The target, a bacterial microcompartment domain-containing protein from Bacillota: MDIEIIKSPSEGVIKMLKSRLFSKDFLENDEFDTVGLVQGKLVEMFVATDIAEKTAAVEVFEVKGICPQHFTMIAVLGDVASVNEALNNIVKEFKERVSIK

The starting binder, a nanobody of 126 residues: QVQLVETGGGLVQPGGSLRLSCTASGFTFSDFIMRWVRQAPGKGLEWLSGINGDSEYTTYADSVKGRFTISRDNAKNTLYLQMNSLQPDDTAVYFCAAVEPANKSKRLGKKLVEYWGQGTQVTVSS

Modelled complex:
């Protein structure tokens, strides 16, 4: 599972996101200044989305990719503090799942 | 009426410890993400730590990781910050904040529901 954060994303990053999201209208709102990107197995992205929405003040969207079977990406949008909270909580959950096995 | 009231600030010597408290009223405390944020003299706001409603998830800024511990007691509507190994650079006004998570809000990307306390002064000096 790969995690990246982009603070104050460039116009090029925003355009790339707009072209790859299922909803077209949400990125016309400039209410976020930070983008978290999480990529991994589809089942992992369901869990990551649930954690982010339950534990942080962020919007989460699926990012369309070129035909990766069972791999997908989510974009986590919000302010810096909210995106950091979401990503840290996602990391912690997946570390705990490994520890519990 | 929503209130967040911080207590426990004061003067402490370097290497010392303090425990801050933040008592909440006027909203469903257990539904909210709670945060500690500080503002050093002449500086902007610095996010320090966050904790979700059931305490399952905690986060820390690198500057305080290992020295500060966030916790909450939902039965007492109280948020805590245990601060150990305090240094002069930790001198600041410390605020608690409450933020509604996405699964409790109608819409993200618009105005977030966010409440702030008045702050409590922490001074670390010889």
């Amino acid at each position: 599972m790969d995690i990246e954060i982009i603070k104050s994303p460039s116009e090029g990053v925003i355009k790339m996101l707009k072209s790859r999201l299922f909803s077209k209208d949400f990125l016309e709102n400039d209410e976020f200044d930070t983008v978290g990107l999480v990529q991994g197995k589809l089942v992992e992205m369901f869990v990551a989305t649930d954690i982010a929405e339950k534990t942080a003040a962020v919007e989460v969207f699926e990012v369309k990719g070129i035909c990766p079977q069972h791999f997908t990406m989510i974009a986590v949008l919000g302010d810096v503090a909210s995106v950091n909270e979401a990503l840290n909580n996602i990391v912690k959950e997946f570390k705990e799942r490994v520890s519990i096995k | 009426q929503v209130q967040l009231v911080e207590t426990g600030g004061g003067l402490v010597q370097p290497g010392g410890s303090l425990r801050l408290s933040c008592t909440a009223s006027g909203f469903t405390f257990s539904d909210f993400i709670m945060r500690w944020v500080r503002q050093a003299p002449g500086k902007g706001l610095e996010w320090l730590s966050g904790i979700n409603g059931d305490s399952e998830y905690t986060t820390y800024a690198d500057s305080v990781k290992g020295r500060f511990t966030i916790s909450r007691d939902n039965a007492k509507n109280t948020l805590y910050l245990q601060m150990n190994s305090l240094q002069p650079d930790d001198t600041a006004v410390y605020f608690c904040a409450a933020v509604e998570p996405a699964n409790k809000s109608k819409r993200l990307g618009k105005k977030l529901v966010e409440y702030w306390g008045q702050g409590t002064q922490v001074t670390v000096s010889s």

The site is mostly helical. On one side, the target's Glu53, Lys54 and Thr55 lead into a loop at Ala56 to Val58. On the other, a helix presents Ser82, Glu85, Asn88, Asn89, Lys92, Glu93 and Glu96. Numbering is sequential along each chain and follows no antibody scheme. Every structure and binding outcome here is computed rather than measured. Each variant is made from, and compared with, the best design so far, called the incumbent.

What does E100L, in CDR3, do to the interaction with the target? It is predicted to tighten it greatly, and this variant becomes the incumbent. The starting binder cannot be placed reliably on the target, whereas the variant settles with Leu100 just grazing the target's Ala57. So faint a contact hardly explains the gain, which may come from removing an unfavorable charge.

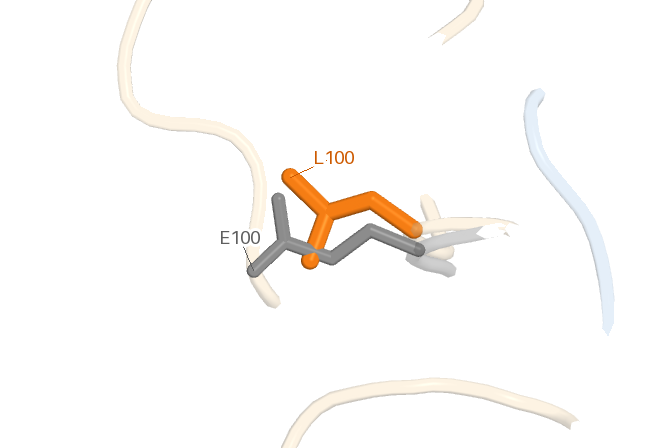
E100L has no target residue near enough to draw; close-ups show the old side chain in gray, the new in orange and target residues in blue. Only one of the repeated predictions is pictured each time, with dashes for its possible hydrogen bonds; only those that persist from model to model count as bonds in the text.

Will the target be bound less tightly after P101H, in CDR3? Yes, far less tightly in the prediction, so Pro101 stays. The proline lightly brushes the target from Glu53 to Ala57, while histidine leaves the binder without a dependable placement. Proline's compact, rigid ring probably shapes the loop to fit this stretch.

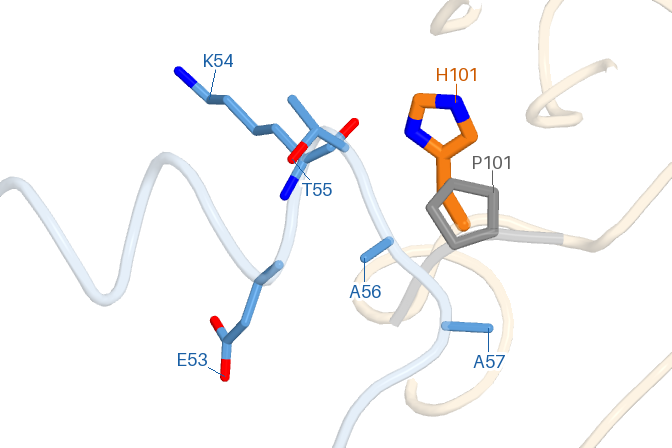
P101H is shown beside target residues Glu53 to Ala57.

Does N103G, also in CDR3, leave the binder's affinity intact? No, predicted affinity drops sharply, and the incumbent stands. Gly103 keeps the backbone hydrogen bond to the target's Glu53 but loses asparagine's packing against Glu53 and Lys54, and contacts shift elsewhere. The lost packing and a more flexible loop are plausible causes.

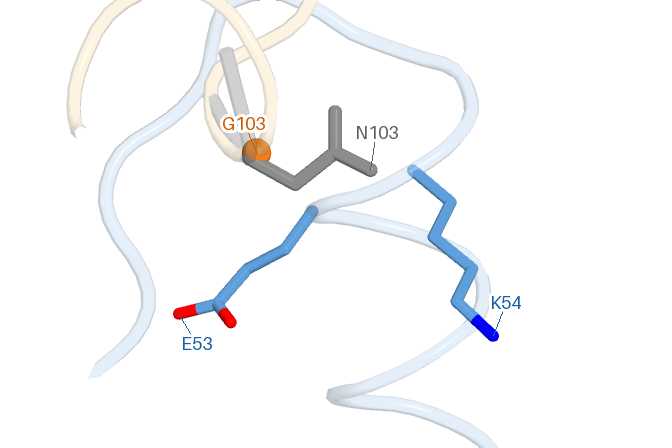
N103G is shown with the target's Glu53 and Lys54.

What does R35N, in CDR1, do to the interaction? It loosens the modelled interaction, so Arg35 is kept. Arginine lies against the target's Glu85 and forms a salt bridge with it, whereas the shorter, neutral asparagine scarcely reaches it. New packing between the binder's Pro101 and the target's Lys54 apparently cannot compensate.

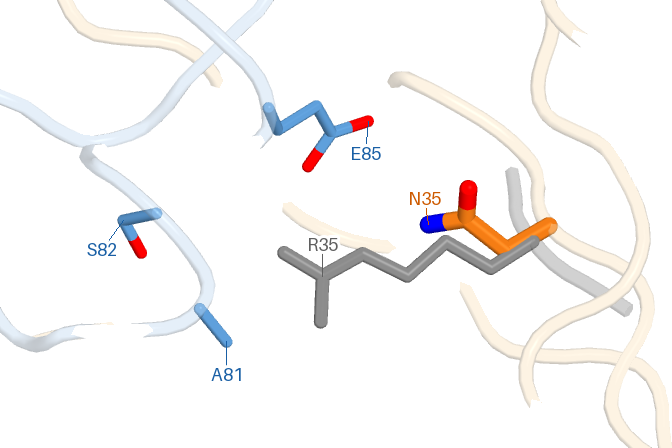
R35N is shown with the target's Ala81, Ser82 and Glu85.

Will the target be held less tightly after L100K? Yes, binding is predicted to weaken, and Leu100 remains. Both side chains only skim the target's Ala57, so direct contacts do not explain the difference. Elsewhere, the binder's Thr58 and Thr59 lose contacts, while its Tyr57 gains a hydrogen bond to the target's Glu93 and its Glu56 comes near that same acid. With leucine ahead of both glutamate and lysine, position 100 seems to prefer an uncharged side chain.

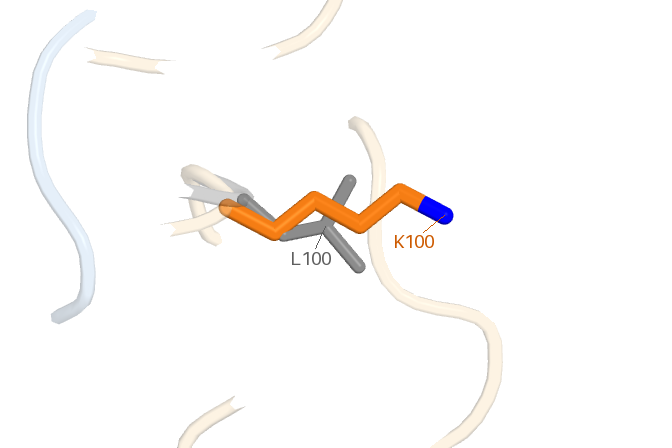
L100K is shown with no target residue close enough to appear.

Does E56R, in CDR2, leave affinity unchanged? No, computed affinity increases, and Arg56 joins Leu100 in the incumbent. Glu56 has no lasting contact with the target, but arginine forms salt bridges with the target's Glu93 and Glu96. The binder's Tyr57 also gains contacts with the target's Lys92 and Glu93, though some other CDR2 contacts are lost. Replacing an acid with a partner for this acidic patch is the likely benefit.

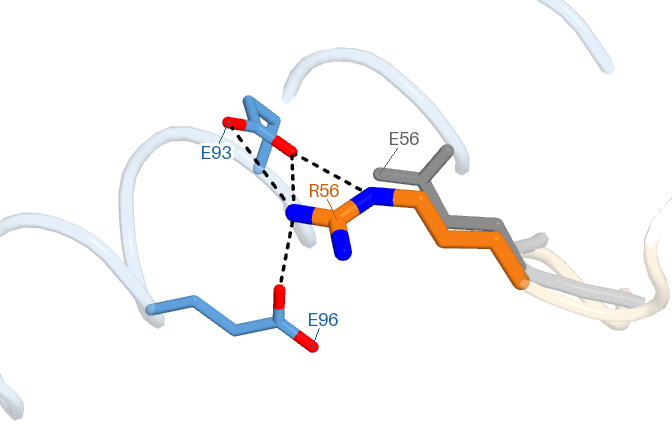
E56R is shown with the target's Glu93 and Glu96, the old binder laid onto the new pose.

What effect does Y57W, in CDR2, have on the interaction? It is predicted to loosen it severely, so Tyr57 stays. Tyrosine rests against the target's Thr55, Asn89, Lys92 and Glu93 and hydrogen-bonds to Glu93. Tryptophan loses Glu93 but keeps the other contacts, which suggests that a larger ring cannot stand in for a well-placed hydroxyl.

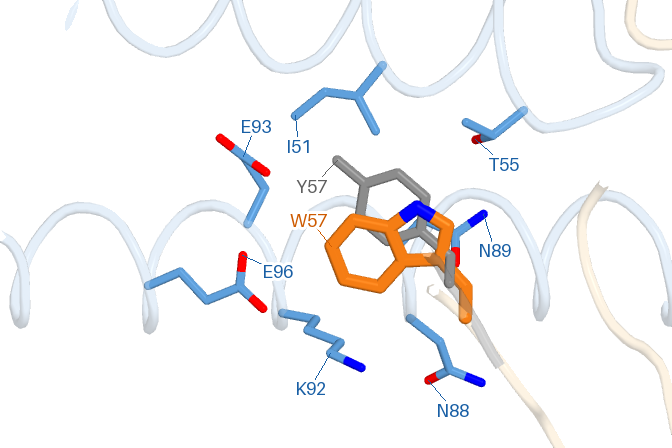
Y57W is shown among target residues including Thr55, Asn89, Lys92 and Glu93.

Will the target be bound less tightly after A102V, in CDR3? No, about equally tightly in the model, and the incumbent keeps Ala102. Either residue hydrogen-bonds through its backbone to the backbone of the target's Glu53 and Ala56, and either leans on Glu53. Valine also touches the target's Val58 to no clear benefit, so the main chain seems to do the work here.

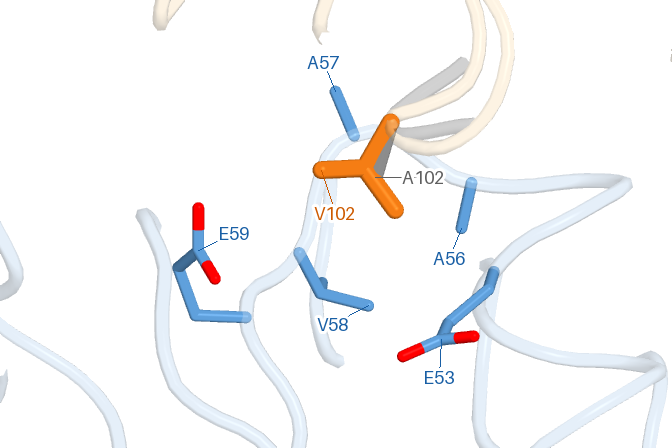
A102V is shown with target residues including Glu53, Ala56 and Val58.

Does I33V, in CDR1, leave affinity intact? Yes, predicted affinity is essentially intact, though the substitution is not carried forward. Ile33 packs against the target's Thr55 and Ala56, while the smaller valine only brushes Thr55 and Glu85. The binder's Ala102 also stops leaning on the target's Glu53, so this packing appears to be dispensable.

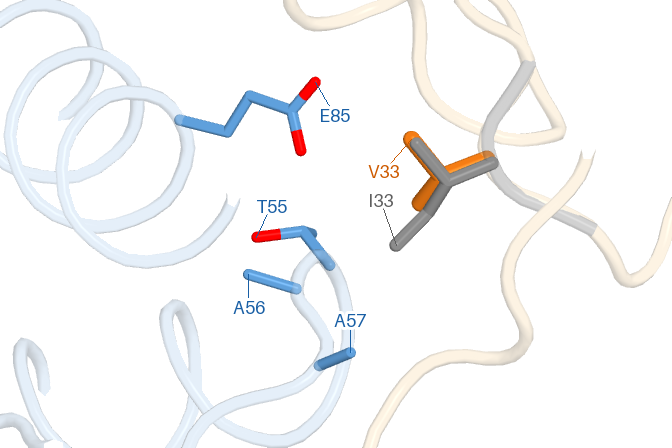
I33V is shown with the target's Thr55, Ala56, Ala57 and Glu85.

What does R56Y do to the interaction? Nothing notable; the modelled interaction holds, and Arg56 is retained. The salt bridges to the target's Glu93 and Glu96 give way to a hydrogen bond with Glu96, along with packing and a backbone hydrogen bond to Lys92. A positive charge therefore seems optional, provided the residue is not acidic and can engage this helix.

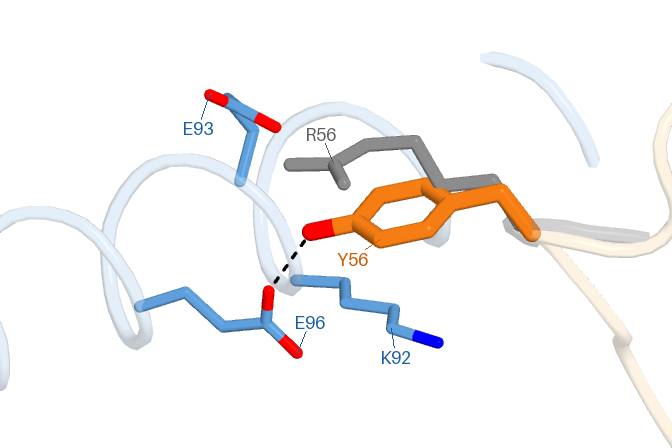
R56Y is shown with the target's Lys92, Glu93 and Glu96.

Will the target be held less tightly after P101F? Yes, predicted binding is far weaker, and the incumbent is unchanged. Pro101 now nestles against the target's Lys54 and Thr55, and with phenylalanine no convincing complex forms. Both a polar and a nonpolar aromatic ring fail here, pointing to excess bulk or the loss of proline's backbone constraint.

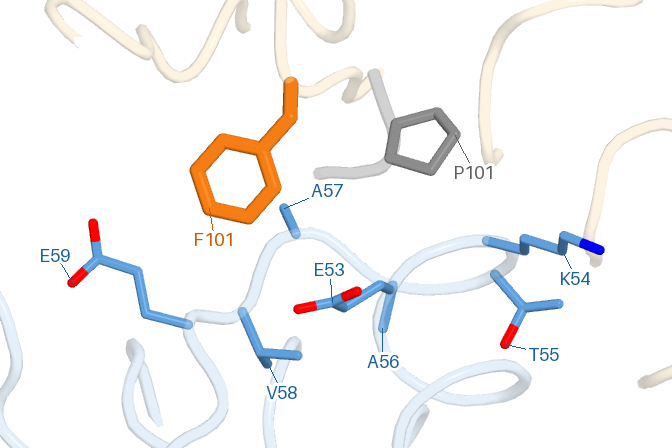
P101F is shown with target residues Glu53 to Glu59, the variant laid onto the earlier design's pose.

Does Y57T preserve the binder's affinity? No, computed affinity falls steeply, so Tyr57 is kept. Of tyrosine's partners on the target, threonine reaches only Asn89, and the hydrogen bond to Glu93 disappears. The binder's Arg56 also loses its salt bridge to that glutamate. Taken with the tryptophan variant, this suggests that the position needs both tyrosine's reach and its hydroxyl.

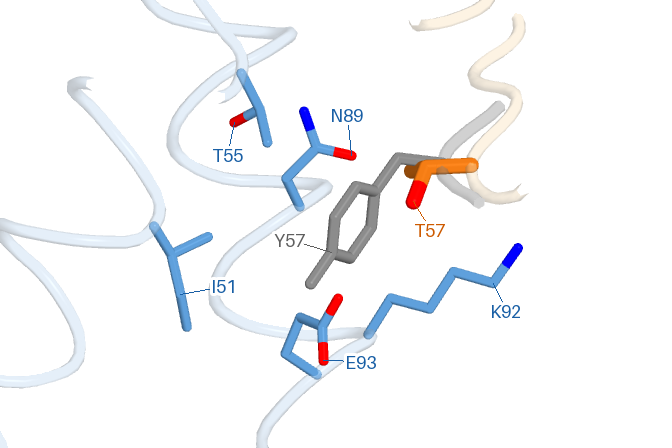
Y57T is shown with the target's Ile51, Thr55, Asn89, Lys92 and Glu93.

What does K111R, in CDR3, do to the interaction? Very little is predicted to change, and Lys111 remains. Lysine makes only glancing contact with the target's Glu31 in the incumbent, while arginine forms a salt bridge with it. The pairing may gain little over leaving both charges in water.

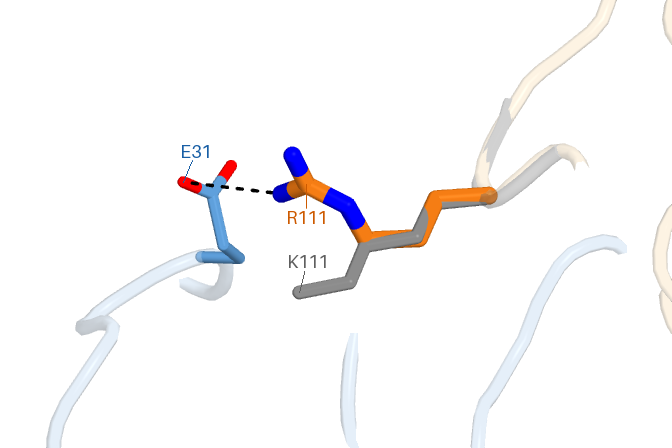
K111R is shown with the target's Glu31.

Will the target be bound less tightly after N103W? Yes, less tightly according to the prediction, so Asn103 stays. Like asparagine, tryptophan makes the backbone hydrogen bond to the target's Glu53 and lies against Glu53 and Lys54. The binder's Ala102 loses its packing, but that also happens harmlessly with I33V, so the contacts leave this drop unexplained.

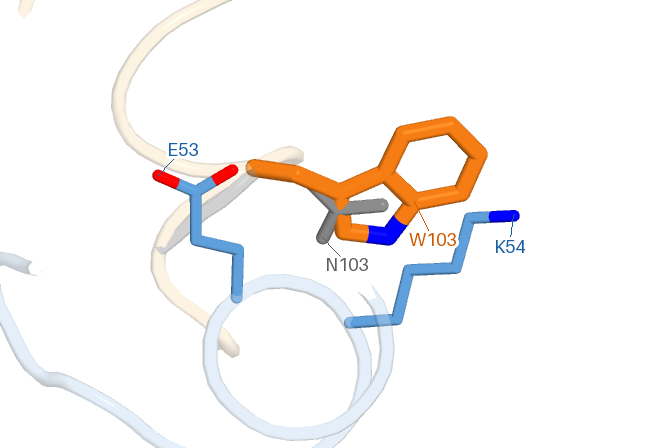
N103W is shown with the target's Glu53 and Lys54.

Does R35M leave affinity intact? No, expected affinity drops a long way, and the incumbent stands. Arg35 here hydrogen-bonds to the target's Ser82 as well as pairing with Glu85, while the methionine variant finds no reliable position on the target. Methionine offers length and asparagine polarity, yet neither suffices, implying that arginine's charged tip is what matters.

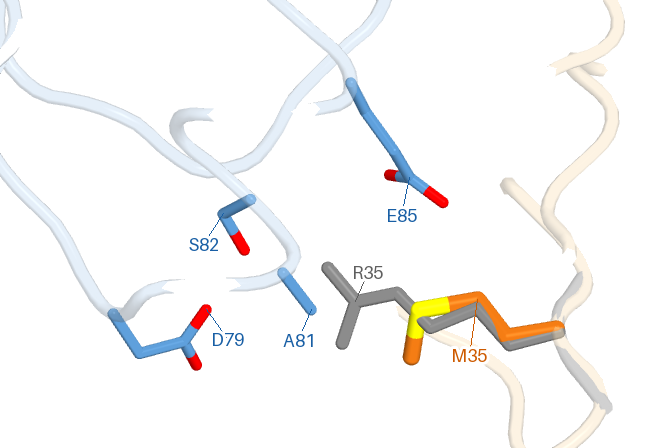
R35M is shown with the target's Asp79, Ala81, Ser82 and Glu85.

What does G50Y, in CDR2, do to the interaction? It tightens the predicted interaction, and this variant becomes the incumbent. Glycine hardly meets the target's Glu85, whereas tyrosine packs against Glu85 and Asn89 and hydrogen-bonds to Asn89 and the backbone of Thr55. On the binder, Asn52 gains packing while Ile33 and Trp47 lose some. The ring appears to fill an empty space and link the two sides of the site.

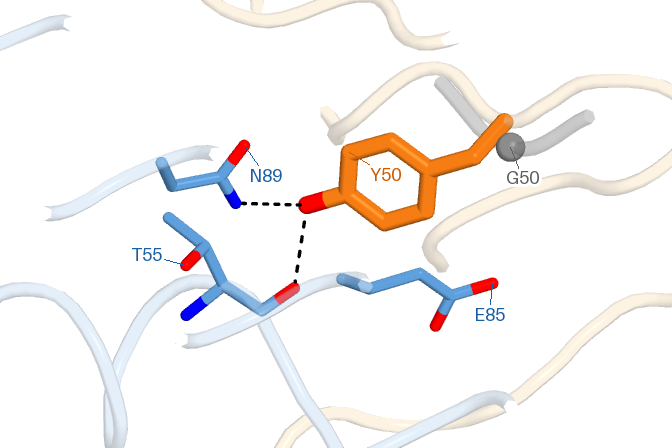
G50Y is shown with the target's Thr55, Glu85 and Asn89.

Will the target be held less tightly after Y50R? Yes, far less tightly in the model, so Tyr50 is kept. Tyrosine engages the target's Thr55, Glu85 and Asn89, but with arginine the binder's placement becomes uncertain. Since even glycine is tolerated, arginine probably does harm of its own, perhaps by burying a charge or repelling the binder's Arg35.

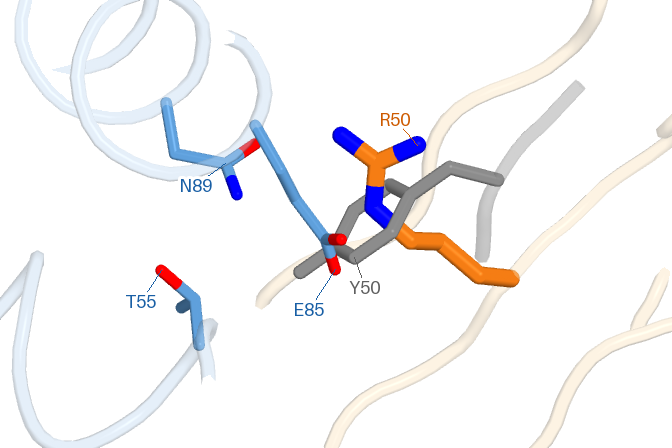
Y50R is shown with the target's Thr55, Glu85 and Asn89.

The best design overall carries E100L, E56R and G50Y, and is predicted to bind far better than the start, with a confidently modelled interface.

Its sequence: QVQLVETGGGLVQPGGSLRLSCTASGFTFSDFIMRWVRQAPGKGLEWLSYINGDSRYTTYADSVKGRFTISRDNAKNTLYLQMNSLQPDDTAVYFCAAVLPANKSKRLGKKLVEYWGQGTQVTVSS

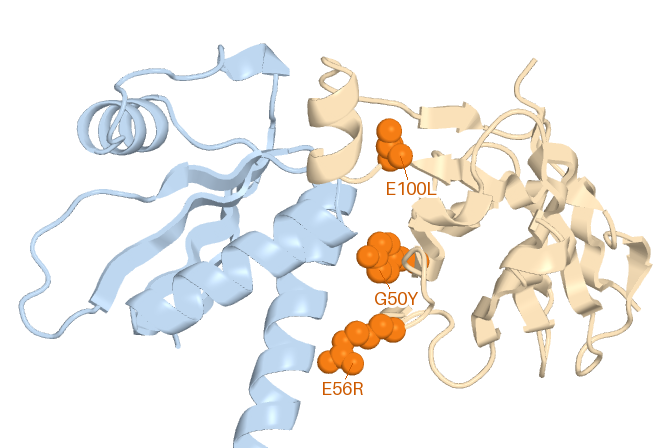
The whole final complex shows the target in pale blue and the binder in pale orange, with side chains that differ from the start as orange spheres.

The predictions favor a binder that meets the target's helix from Ser82 to Glu96 with long side chains able to form hydrogen bonds or salt bridges. Binder position 35 wants arginine, for the target's Ser82 and Glu85. Positions 50 and 57 want tyrosine, which combines packing with polar contacts and spans the gap between that helix and the target's Thr55. Position 56 does about equally well with arginine or tyrosine facing the target's Glu96.

Along the target's Glu53 to Ala57, the predictions favor a CDR3 that pairs backbone to backbone, with nonpolar leucine at 100, proline at 101, a small residue such as alanine or valine at 102, and asparagine at 103. Conservative substitutions are tolerated at the binder's Ile33 and at its Lys111, which forms a salt bridge with the target's Glu31 in the final model.

The choices that lower predicted affinity are a charge of either sign at binder position 100, an acid at 56, arginine at 50, a neutral residue at 35, an aromatic ring at 101, glycine or tryptophan at 103, and tryptophan or threonine at 57.